Target, a DUF192 domain-containing protein from Paraburkholderia: MRARLVHRGEPTRIVVEVADKAIERMRGLLGRSRLDDDRALWLEPCNAVHTFGMRFPIDVVFIDRRGSVLSIHRNVARGRVLFCWRARAVLELCADAAQALRIEVGGKLVWRALT

Starting binder, a nanobody numbered sequentially along its chain: QVQLQESGGGLVQPGGSLRLSCAASGDISGLVIVGWYRQAPGHQRELVAVKIIGQEPKYTESVKGRFTISRDNARKMVYLQMNSLKPEDTAVYYCNAYLPPSMGPPSRLDAYWGQGTQVTVSS

Computed backbone of the complex, before any changes:
């Protein structure tokens, strides 16, 4: 499902893919070397991810059930494991996108479905 | 897929020790995250200890220096050594592990849980 990422109540330029099967499509595109700068992956429910088999670095954001940012991991290389027990969702962005969007711990991230 | 079975719980006096064991089906060398959680009556399940492959173990503050997580791949076991037990350690303890999905490429790690073992520290 495609959705608009909303940060602190304001729509962003980022379109997130929300669903289990979206990961497989995103990885197919990643065989070309990167995510598009305006695309992201929203995993829910999720509190642990890995980057084995990734061909480029990403930003990883852990989010609680209320949409609050718990932690931000920037420029995560391949071969890593990330875990946040309290997280209910994970946002995966292209590297440096979290900084560009000014995403901070305690910030609010949600999504709004596109019609 | 992984099945987890805890054992080693029981009744112990304050200051005592217990060693919890978690038997895993299959080869636990593929388990990327292993952990122990506990739940007391009327409380939410809380993290006690976690070991991520390639990283140092992490513990909740109330158990640091008293509890030790370890694993034995040859025996297919995950352990929690609990020393200097206190009445507030009374809970059901759960073993947990994370594994990549067998099919597909998602970066998600899937969690598997044991059934739990009761630890009671009587004053």
């Amino acid at each position: 499902m495609r959705a608009r990422l909303v940060h602190r109540g304001e729509p962003t330029r980022i379109v997130v893919e929300v669903a289990d099967k979206a990961i497989e499509r995103m990885r197919g595109l990643l065989g070309r070397s990167r995510l598009d700068d305006d695309r992201a992956l929203w995993l829910e429910p999720c509190n642990a991810v890995h980057t084995f088999g990734m061909r480029f670095p990403i930003d990883v954001v852990f989010i609680d059930r209320r949409g609050s940012v718990l932690s931000i991991h920037r420029n995560v290389a391949r071969g890593r494991v990330l875990f946040c027990w309290r997280a209910r969702a994970v946002l995966e962005l292209c590297a440096d996108a979290a900084q560009a969007l000014r995403i901070e711990v305690g910030g609010k991230l949600v999504w709004r479905a596109l019609t | 897929q992984v099945q987890l079975q805890e054992s080693g719980g029981g009744l112990v006096q304050p200051g005592g020790s217990l060693r919890l064991s978690c038997a895993a089906s299959g080869d636990i060398s593929g388990l990327v995250i292993v952990g122990w959680y506990r739940q007391a009556p009327g409380h939410q399940r809380e993290l006690v200890a976690v070991k991520i492959i390639g990283q140092e173990p992490k513990y909740t503050e109330s158990v640091k220096g008293r509890f030790t997580i370890s694993r034995d791949n040859a025996r297919k076991m995950v352990y929690l050594q609990m020393n200097s037990l206190k009445p507030e350690d009374t809970a059901v303890y759960y073993c947990n592990a994370y594994l990549p999905p067998s099919m597909g490429p998602p970066s998600r790690l899937d969690a598997y849980w044991g059934q739990g073992t009761q630890v009671t520290v009587s004053s």

The site centres on two target strands, one carrying Ala48, Val49 and His50, the other Val81 and Phe83. The binder's CDR3 loop hydrogen-bonds along the first, CDR1 and CDR2 cover the second, and framework residues meet the target's Trp85.

All structures and binding effects here are computed, not measured, and may be mistaken. Each mutant is built on the baseline, the best design so far, and replaces it only if predicted to be better.

## Mutant 1

I33M, I53V and L109K come together. Binder Ile33 rests on target Val81 and Phe83, Ile53 grazes Val81, and Leu109 lies against target residues 48–50, its backbone bonded to Ala48. Predicted affinity is severely compromised. No reliable pose emerges; lysine's charge may suit Leu109's nonpolar seat poorly.

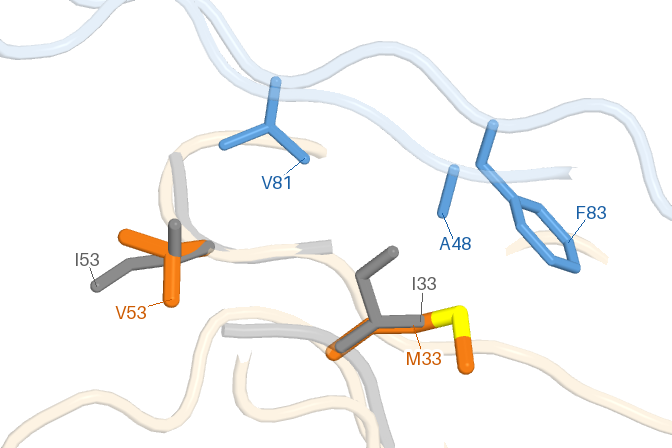
I33M and I53V, overlaid on the earlier pose near target Val81 and Phe83, with old side chains gray, new ones orange and target residues blue. Each close-up shows one of several predicted models, with close polar atoms joined by dashes; some don't hold up in repeat predictions, and the text doesn't count them.

## Mutant 2

Q55E replaces a binder glutamine that only brushes target Val81. The binder's modelled hold is essentially unchanged. Glutamate makes the same glancing contact, so this peripheral position seems to tolerate a charge.

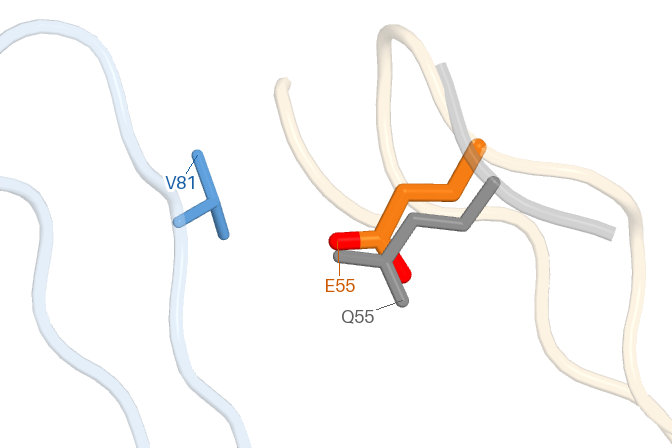
Q55E beside target Val81.

## Mutant 3

Y98F accompanies L109I. Binder Tyr98 hydrogen-bonds to target Asn47 and contacts Ala48 and Phe83, while Leu109 covers residues 48–50. The pair pushes predicted binding sharply downward, leaving the pose uncertain. Phenylalanine lacks the hydroxyl and isoleucine branches nearer the backbone; either could be responsible.

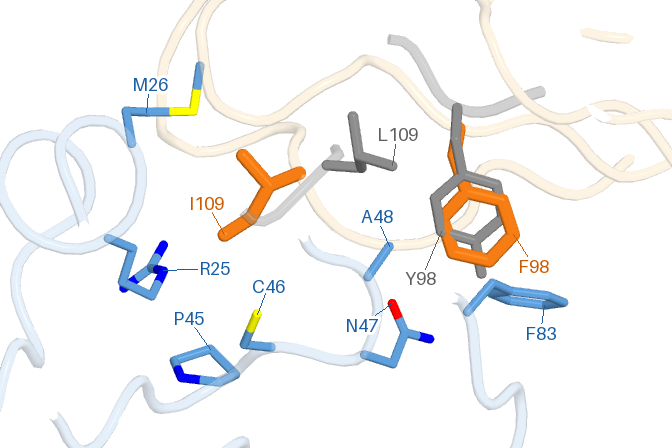
Y98F and L109I near target Asn47, Ala48 and Phe83.

## Mutant 4

I52A, Y98V and S107D alter binder contacts with target Val81 and Phe83 (Ile52), Asn47, Ala48 and Phe83 (Tyr98), and His50 and Glu92 (Ser107). Together they give a much poorer computed affinity and no dependable pose. Two side chains shrink, and an acid replaces a hydrogen-bond partner of Glu92, all plausible costs.

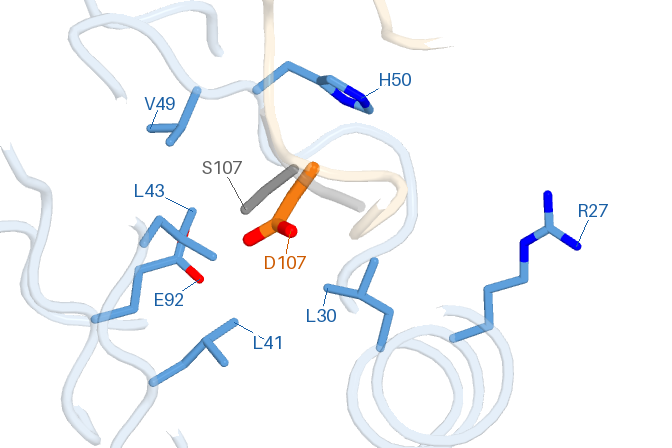
S107D near target His50 and Glu92.

## Mutant 5

S107T joins R108N. Binder Ser107 hydrogen-bonds to target His50 and Glu92, and Arg108 leans on Cys46. The predicted hold is far weaker. Without a settled pose, we cannot tell whether threonine's branching or the loss of arginine matters more.

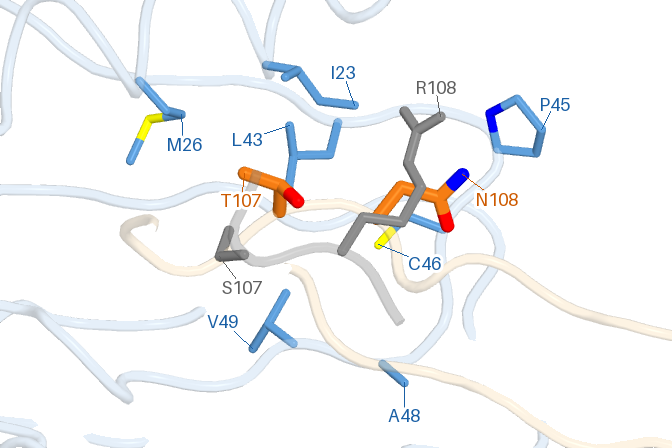
S107T and R108N near target Cys46, Ala48 and Val49.

## Mutant 6

I33M, S107R and L109V replace the binder's Ile33, on target Val81 and Phe83, and Ser107 and Leu109, along the His50 strand. Basically, they push modelled binding steeply downward. No trustworthy pose remains; arginine may be too large here, or valine too short.

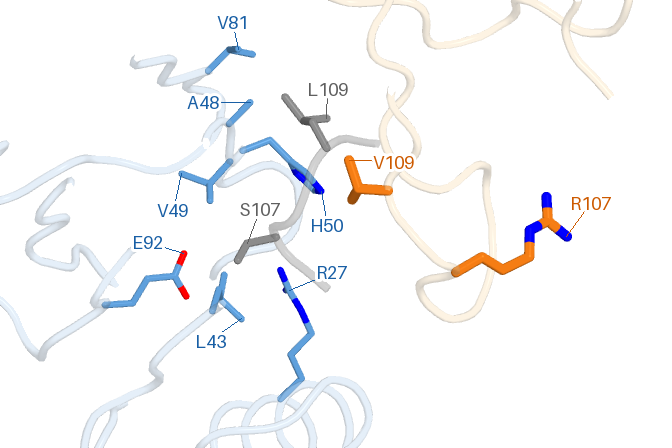
S107R and L109V, overlaid on the earlier pose near target His50 and Glu92.

## Mutant 7

P100R, S107Q and A111S all fall in CDR3. Binder Pro100 skims target His50, Ser107 bonds to His50 and Glu92, and Ala111 has no lasting contact. Predicted affinity is improved, and this becomes the baseline.

Arg100 now lies against target His50 and Phe52, Gln107 keeps the backbone bond to His50 and reaches Leu30, and Ser111 stays clear. Longer side chains probably cover more surface, though no replacement can be credited alone.

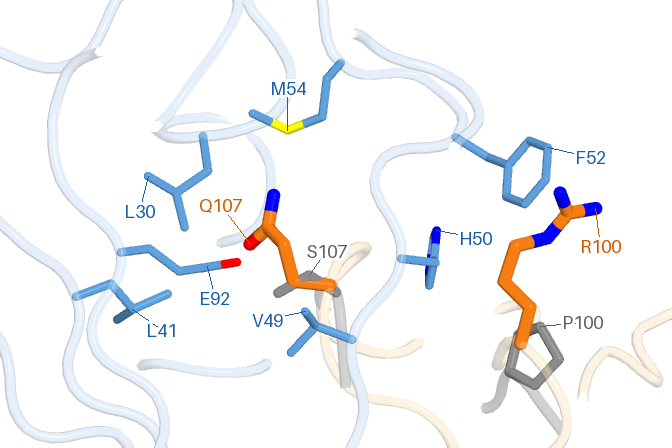
P100R and S107Q near target Leu30, His50 and Phe52.

## Mutant 8

Next come S102Y, G104S and L109M. Binder Ser102 has no steady partner, Gly104 grazes target Arg27, and Leu109 covers residues 48–50. The computed hold is weaker. Met109 retains leucine's contacts, while Tyr102 and Ser104 make no lasting ones, so the contacts leave the decline largely unexplained.

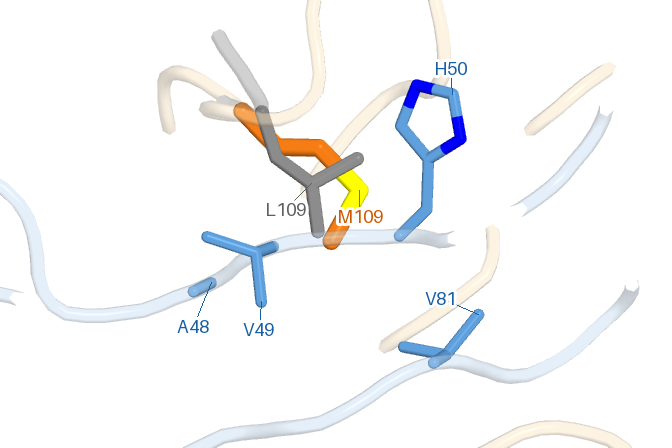
L109M beside target Ala48, Val49 and His50.

## Mutant 9

P106H replaces a binder proline whose backbone hydrogen-bonds to target His50. It pushes predicted binding upward and enters the baseline.

His106 keeps that bond and settles against Glu24 and Arg25 in a target helix. The backbones of binder Gln107 and Arg108 now bond to Glu24, and Arg108 contacts Leu43. Exchanging proline's constrained ring for histidine apparently lets the loop engage helix and strand together.

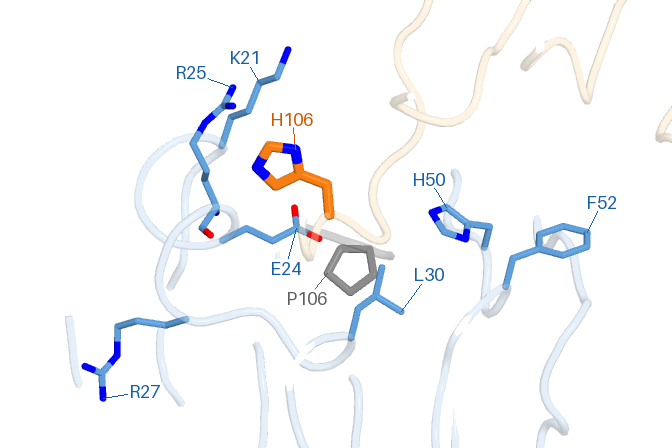
P106H near target Glu24, Arg25 and His50.

## Mutant 10

H106K, R108L and L109F come together. Binder His106 meets the target helix, and Leu109 the strand. Arg108 now forms a salt bridge with target Glu24 and hydrogen-bonds to the backbone of Ala19, Asp20 and Pro45. Modelled affinity is compromised.

Lys106 and Leu108 contact target Met26, and Phe109 reaches Val81 but loses the backbone bond to Ala48. The new packing seemingly cannot repay the lost polar bonds.

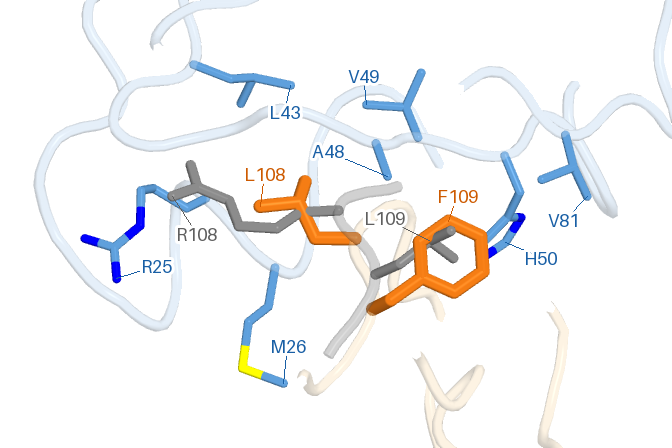
R108L and L109F near target Met26, Ala48 and Val81.

## Mutant 11

Q107D pairs with R108D. Binder Gln107 bonds to target Glu24, His50 and Glu92, and Arg108 holds its salt bridge to Glu24. The expected hold is far weaker, with no convincing pose. Two acids facing those glutamates are probably repelled.

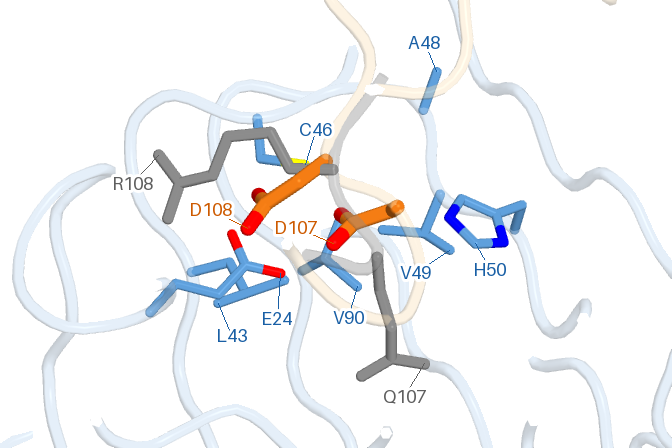
Q107D and R108D, overlaid on the earlier pose near target Glu24 and His50.

## Mutant 12

Q107S restores serine where the binder's glutamine contacts target Leu30 and Met54 and bonds to Glu24, His50 and Glu92. Predicted binding basically goes nowhere, so Gln107 stays. Serine touches Val49 and keeps the His50 backbone pairing and the Glu92 bond, suggesting these matter more than glutamine's reach.

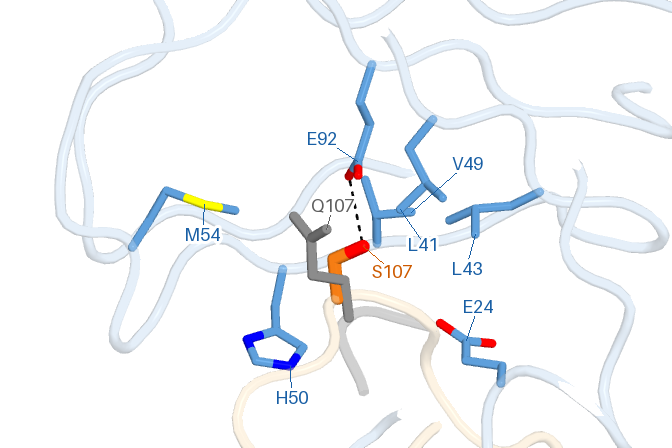
Q107S near target Val49, His50 and Glu92.

## Mutant 13

R108H replaces the binder arginine linking target Glu24 with the backbone of Ala19, Asp20 and Pro45. Computed affinity is reduced. His108 contacts only Met26, and binder His106, Gln107 and Leu109 lose contacts with Glu24 or Ala48. Arginine's long, charged side chain likely anchors this whole stretch.

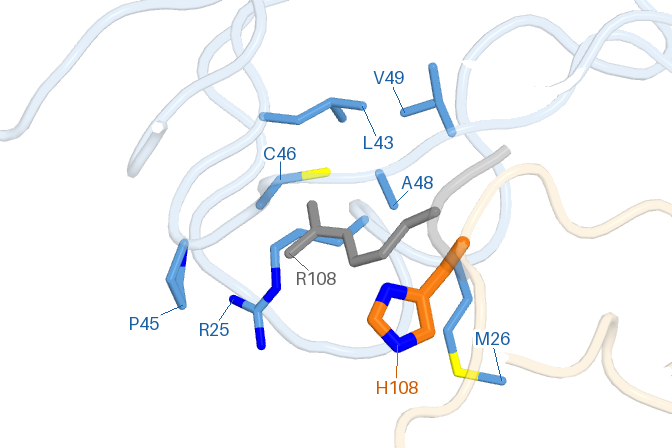
R108H near target Met26, Leu43 and Pro45.

## Mutant 14

I52R, I53W and L109E replace the binder's Ile52, on target Val81 and Phe83, Ile53, now on Val81, and Leu109, on residues 48–50. The modelled hold is much weaker, and no clear pose forms. Charges on these nonpolar contacts are a likely cause, though tryptophan's bulk may contribute.

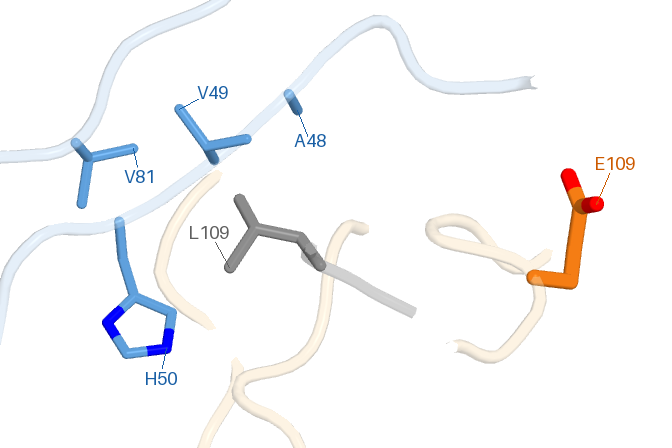
L109E, overlaid on the earlier pose near target Ala48, Val49 and His50.

## Mutant 15

R100Y and L109Y replace binder Arg100, on target His50 and Phe52, and Leu109, on residues 48–50. They push predicted binding far downward. Both tyrosines keep those packing partners, and Tyr109 adds Val81, but its backbone bond to Ala48 disappears. As with Phe109, a ring may displace the backbone.

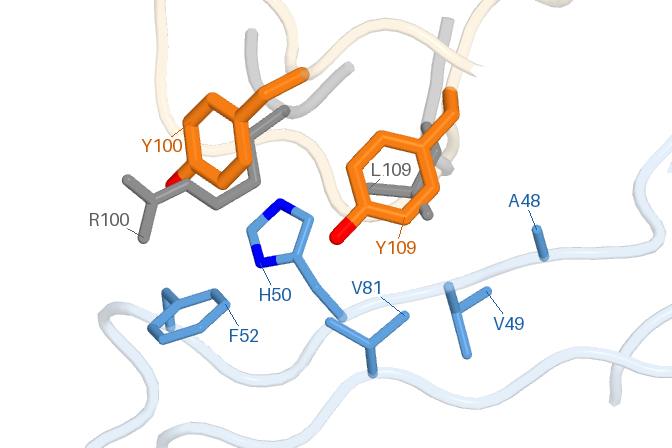
R100Y and L109Y near target Ala48, His50 and Phe52.

## Mutant 16

L109N alone replaces the binder leucine on target Ala48, Val49 and His50. Predicted affinity is badly compromised. Asparagine scarcely touches the strand, the Ala48 bond vanishes, and binder Gln107 and Arg108 lose their bonds to target Glu24. Leucine's nonpolar packing appears to position its neighbours too.

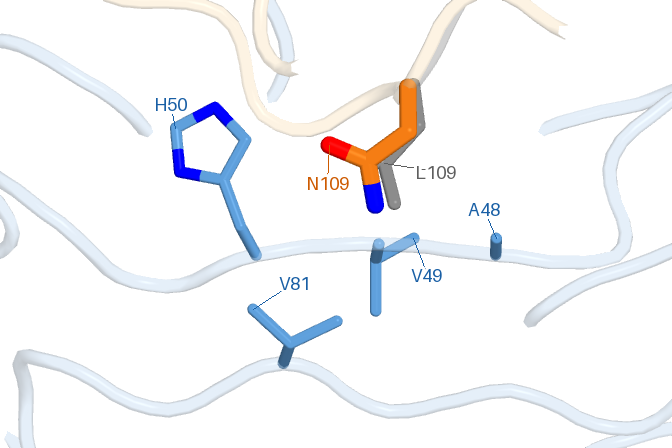
L109N beside target Ala48, Val49 and His50.

## Mutant 17

I33T accompanies H106S. Binder Ile33 covers target Val81 and Phe83, and His106 meets Glu24, Arg25 and His50. The computed hold is far weaker. Thr33 loses Phe83 and merely brushes Val81, while Ser106 bonds to Glu24 but loses Arg25. Reduced packing probably outweighs this bond and new ones from binder Pro105 to target Leu29 and Leu30.

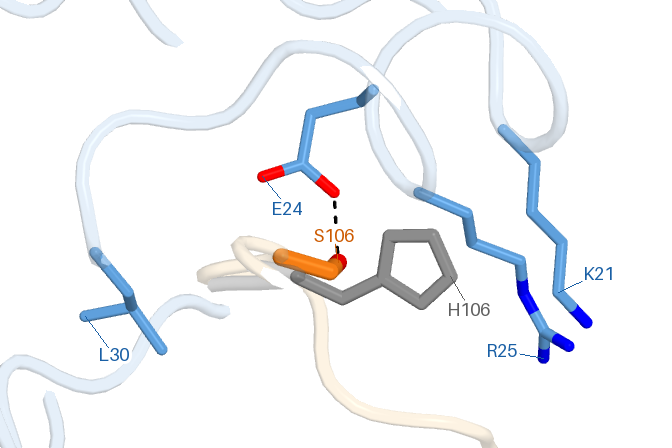
H106S near target Glu24 and Arg25.

## Mutant 18

I53Y and Y98T replace binder Ile53, on target Val81, and Tyr98, on Asn47, Ala48 and Phe83. They push modelled binding downward. Tyr53 adds contact with target Phe52, but Thr98 has no steady partner and binder Leu109 loses its Ala48 bond. Removing Tyr98 is the likelier cost.

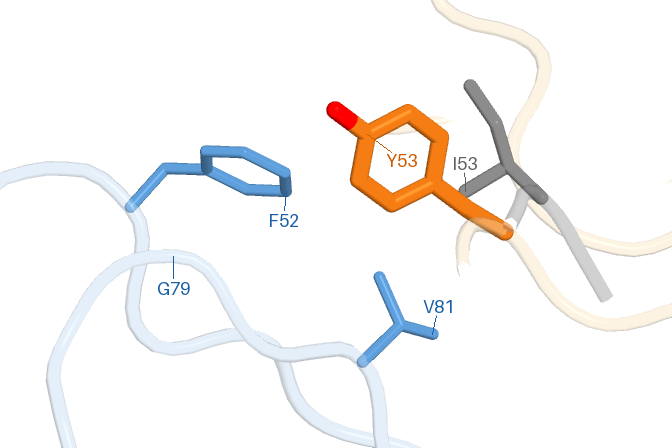
I53Y beside target Phe52 and Val81.

## Mutant 19

M103D and G104Y replace two binder residues with no lasting target contact. Predicted affinity is improved, making this the baseline. Asp103 stays clear and Tyr104 only grazes target Arg25, so their contacts do not explain the gain; an effect on loop shape is possible.

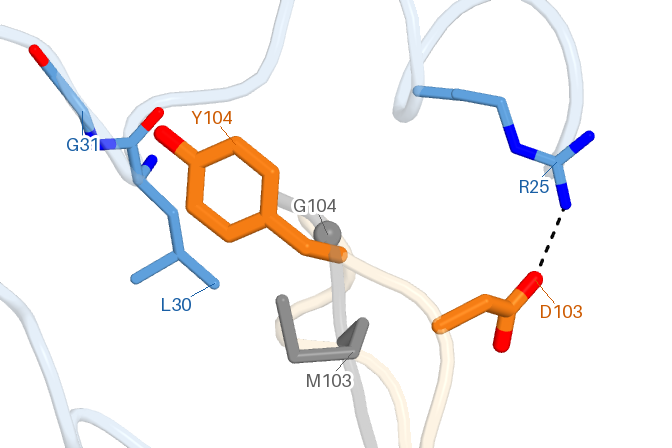
M103D and G104Y near target Arg25, Leu30 and Gly31.

## What the target wants

The best design carries P100R, M103D, G104Y, P106H, S107Q and A111S, and is predicted to bind far better than the starting nanobody: QVQLQESGGGLVQPGGSLRLSCAASGDISGLVIVGWYRQAPGHQRELVAVKIIGQEPKYTESVKGRFTISRDNARKMVYLQMNSLKPEDTAVYYCNAYLRPSDYPHQRLDSYWGQGTQVTVSS

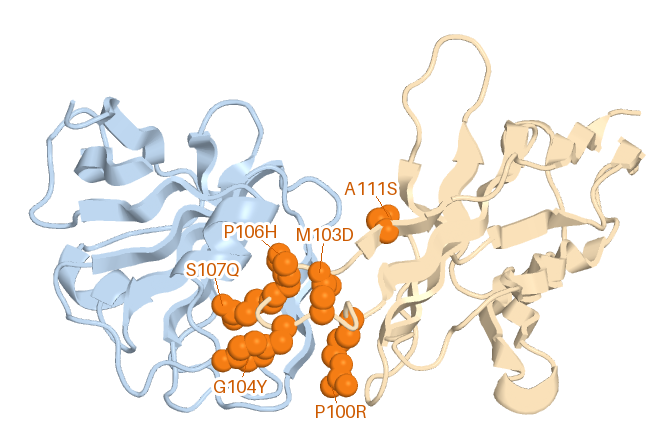
The final complex, with the target pale blue, the binder pale orange and side chains that differ from the start as orange spheres.

The predictions favor a CDR3 that joins the target's His50 strand to its helix. Binder position 109 suits leucine, which packs while keeping its backbone bond to target Ala48. Position 108 wants arginine, for target Glu24 and nearby backbone. Histidine at 106 reaches the helix, and either glutamine or serine at 107 bonds to target His50 and Glu92. In the final model, binder Arg100 also covers target His50 and Phe52, and Asp110 forms a salt bridge with target Lys21.

Target Val81 and Phe83 appear to want nonpolar partners such as binder Ile33 and Ile52, with Tyr98 linking Phe83 to Asn47, though these positions were changed only in combinations. The predictions disfavor acids at binder 107 and 108, polar or aromatic residues at 109, and smaller side chains over the nonpolar patch.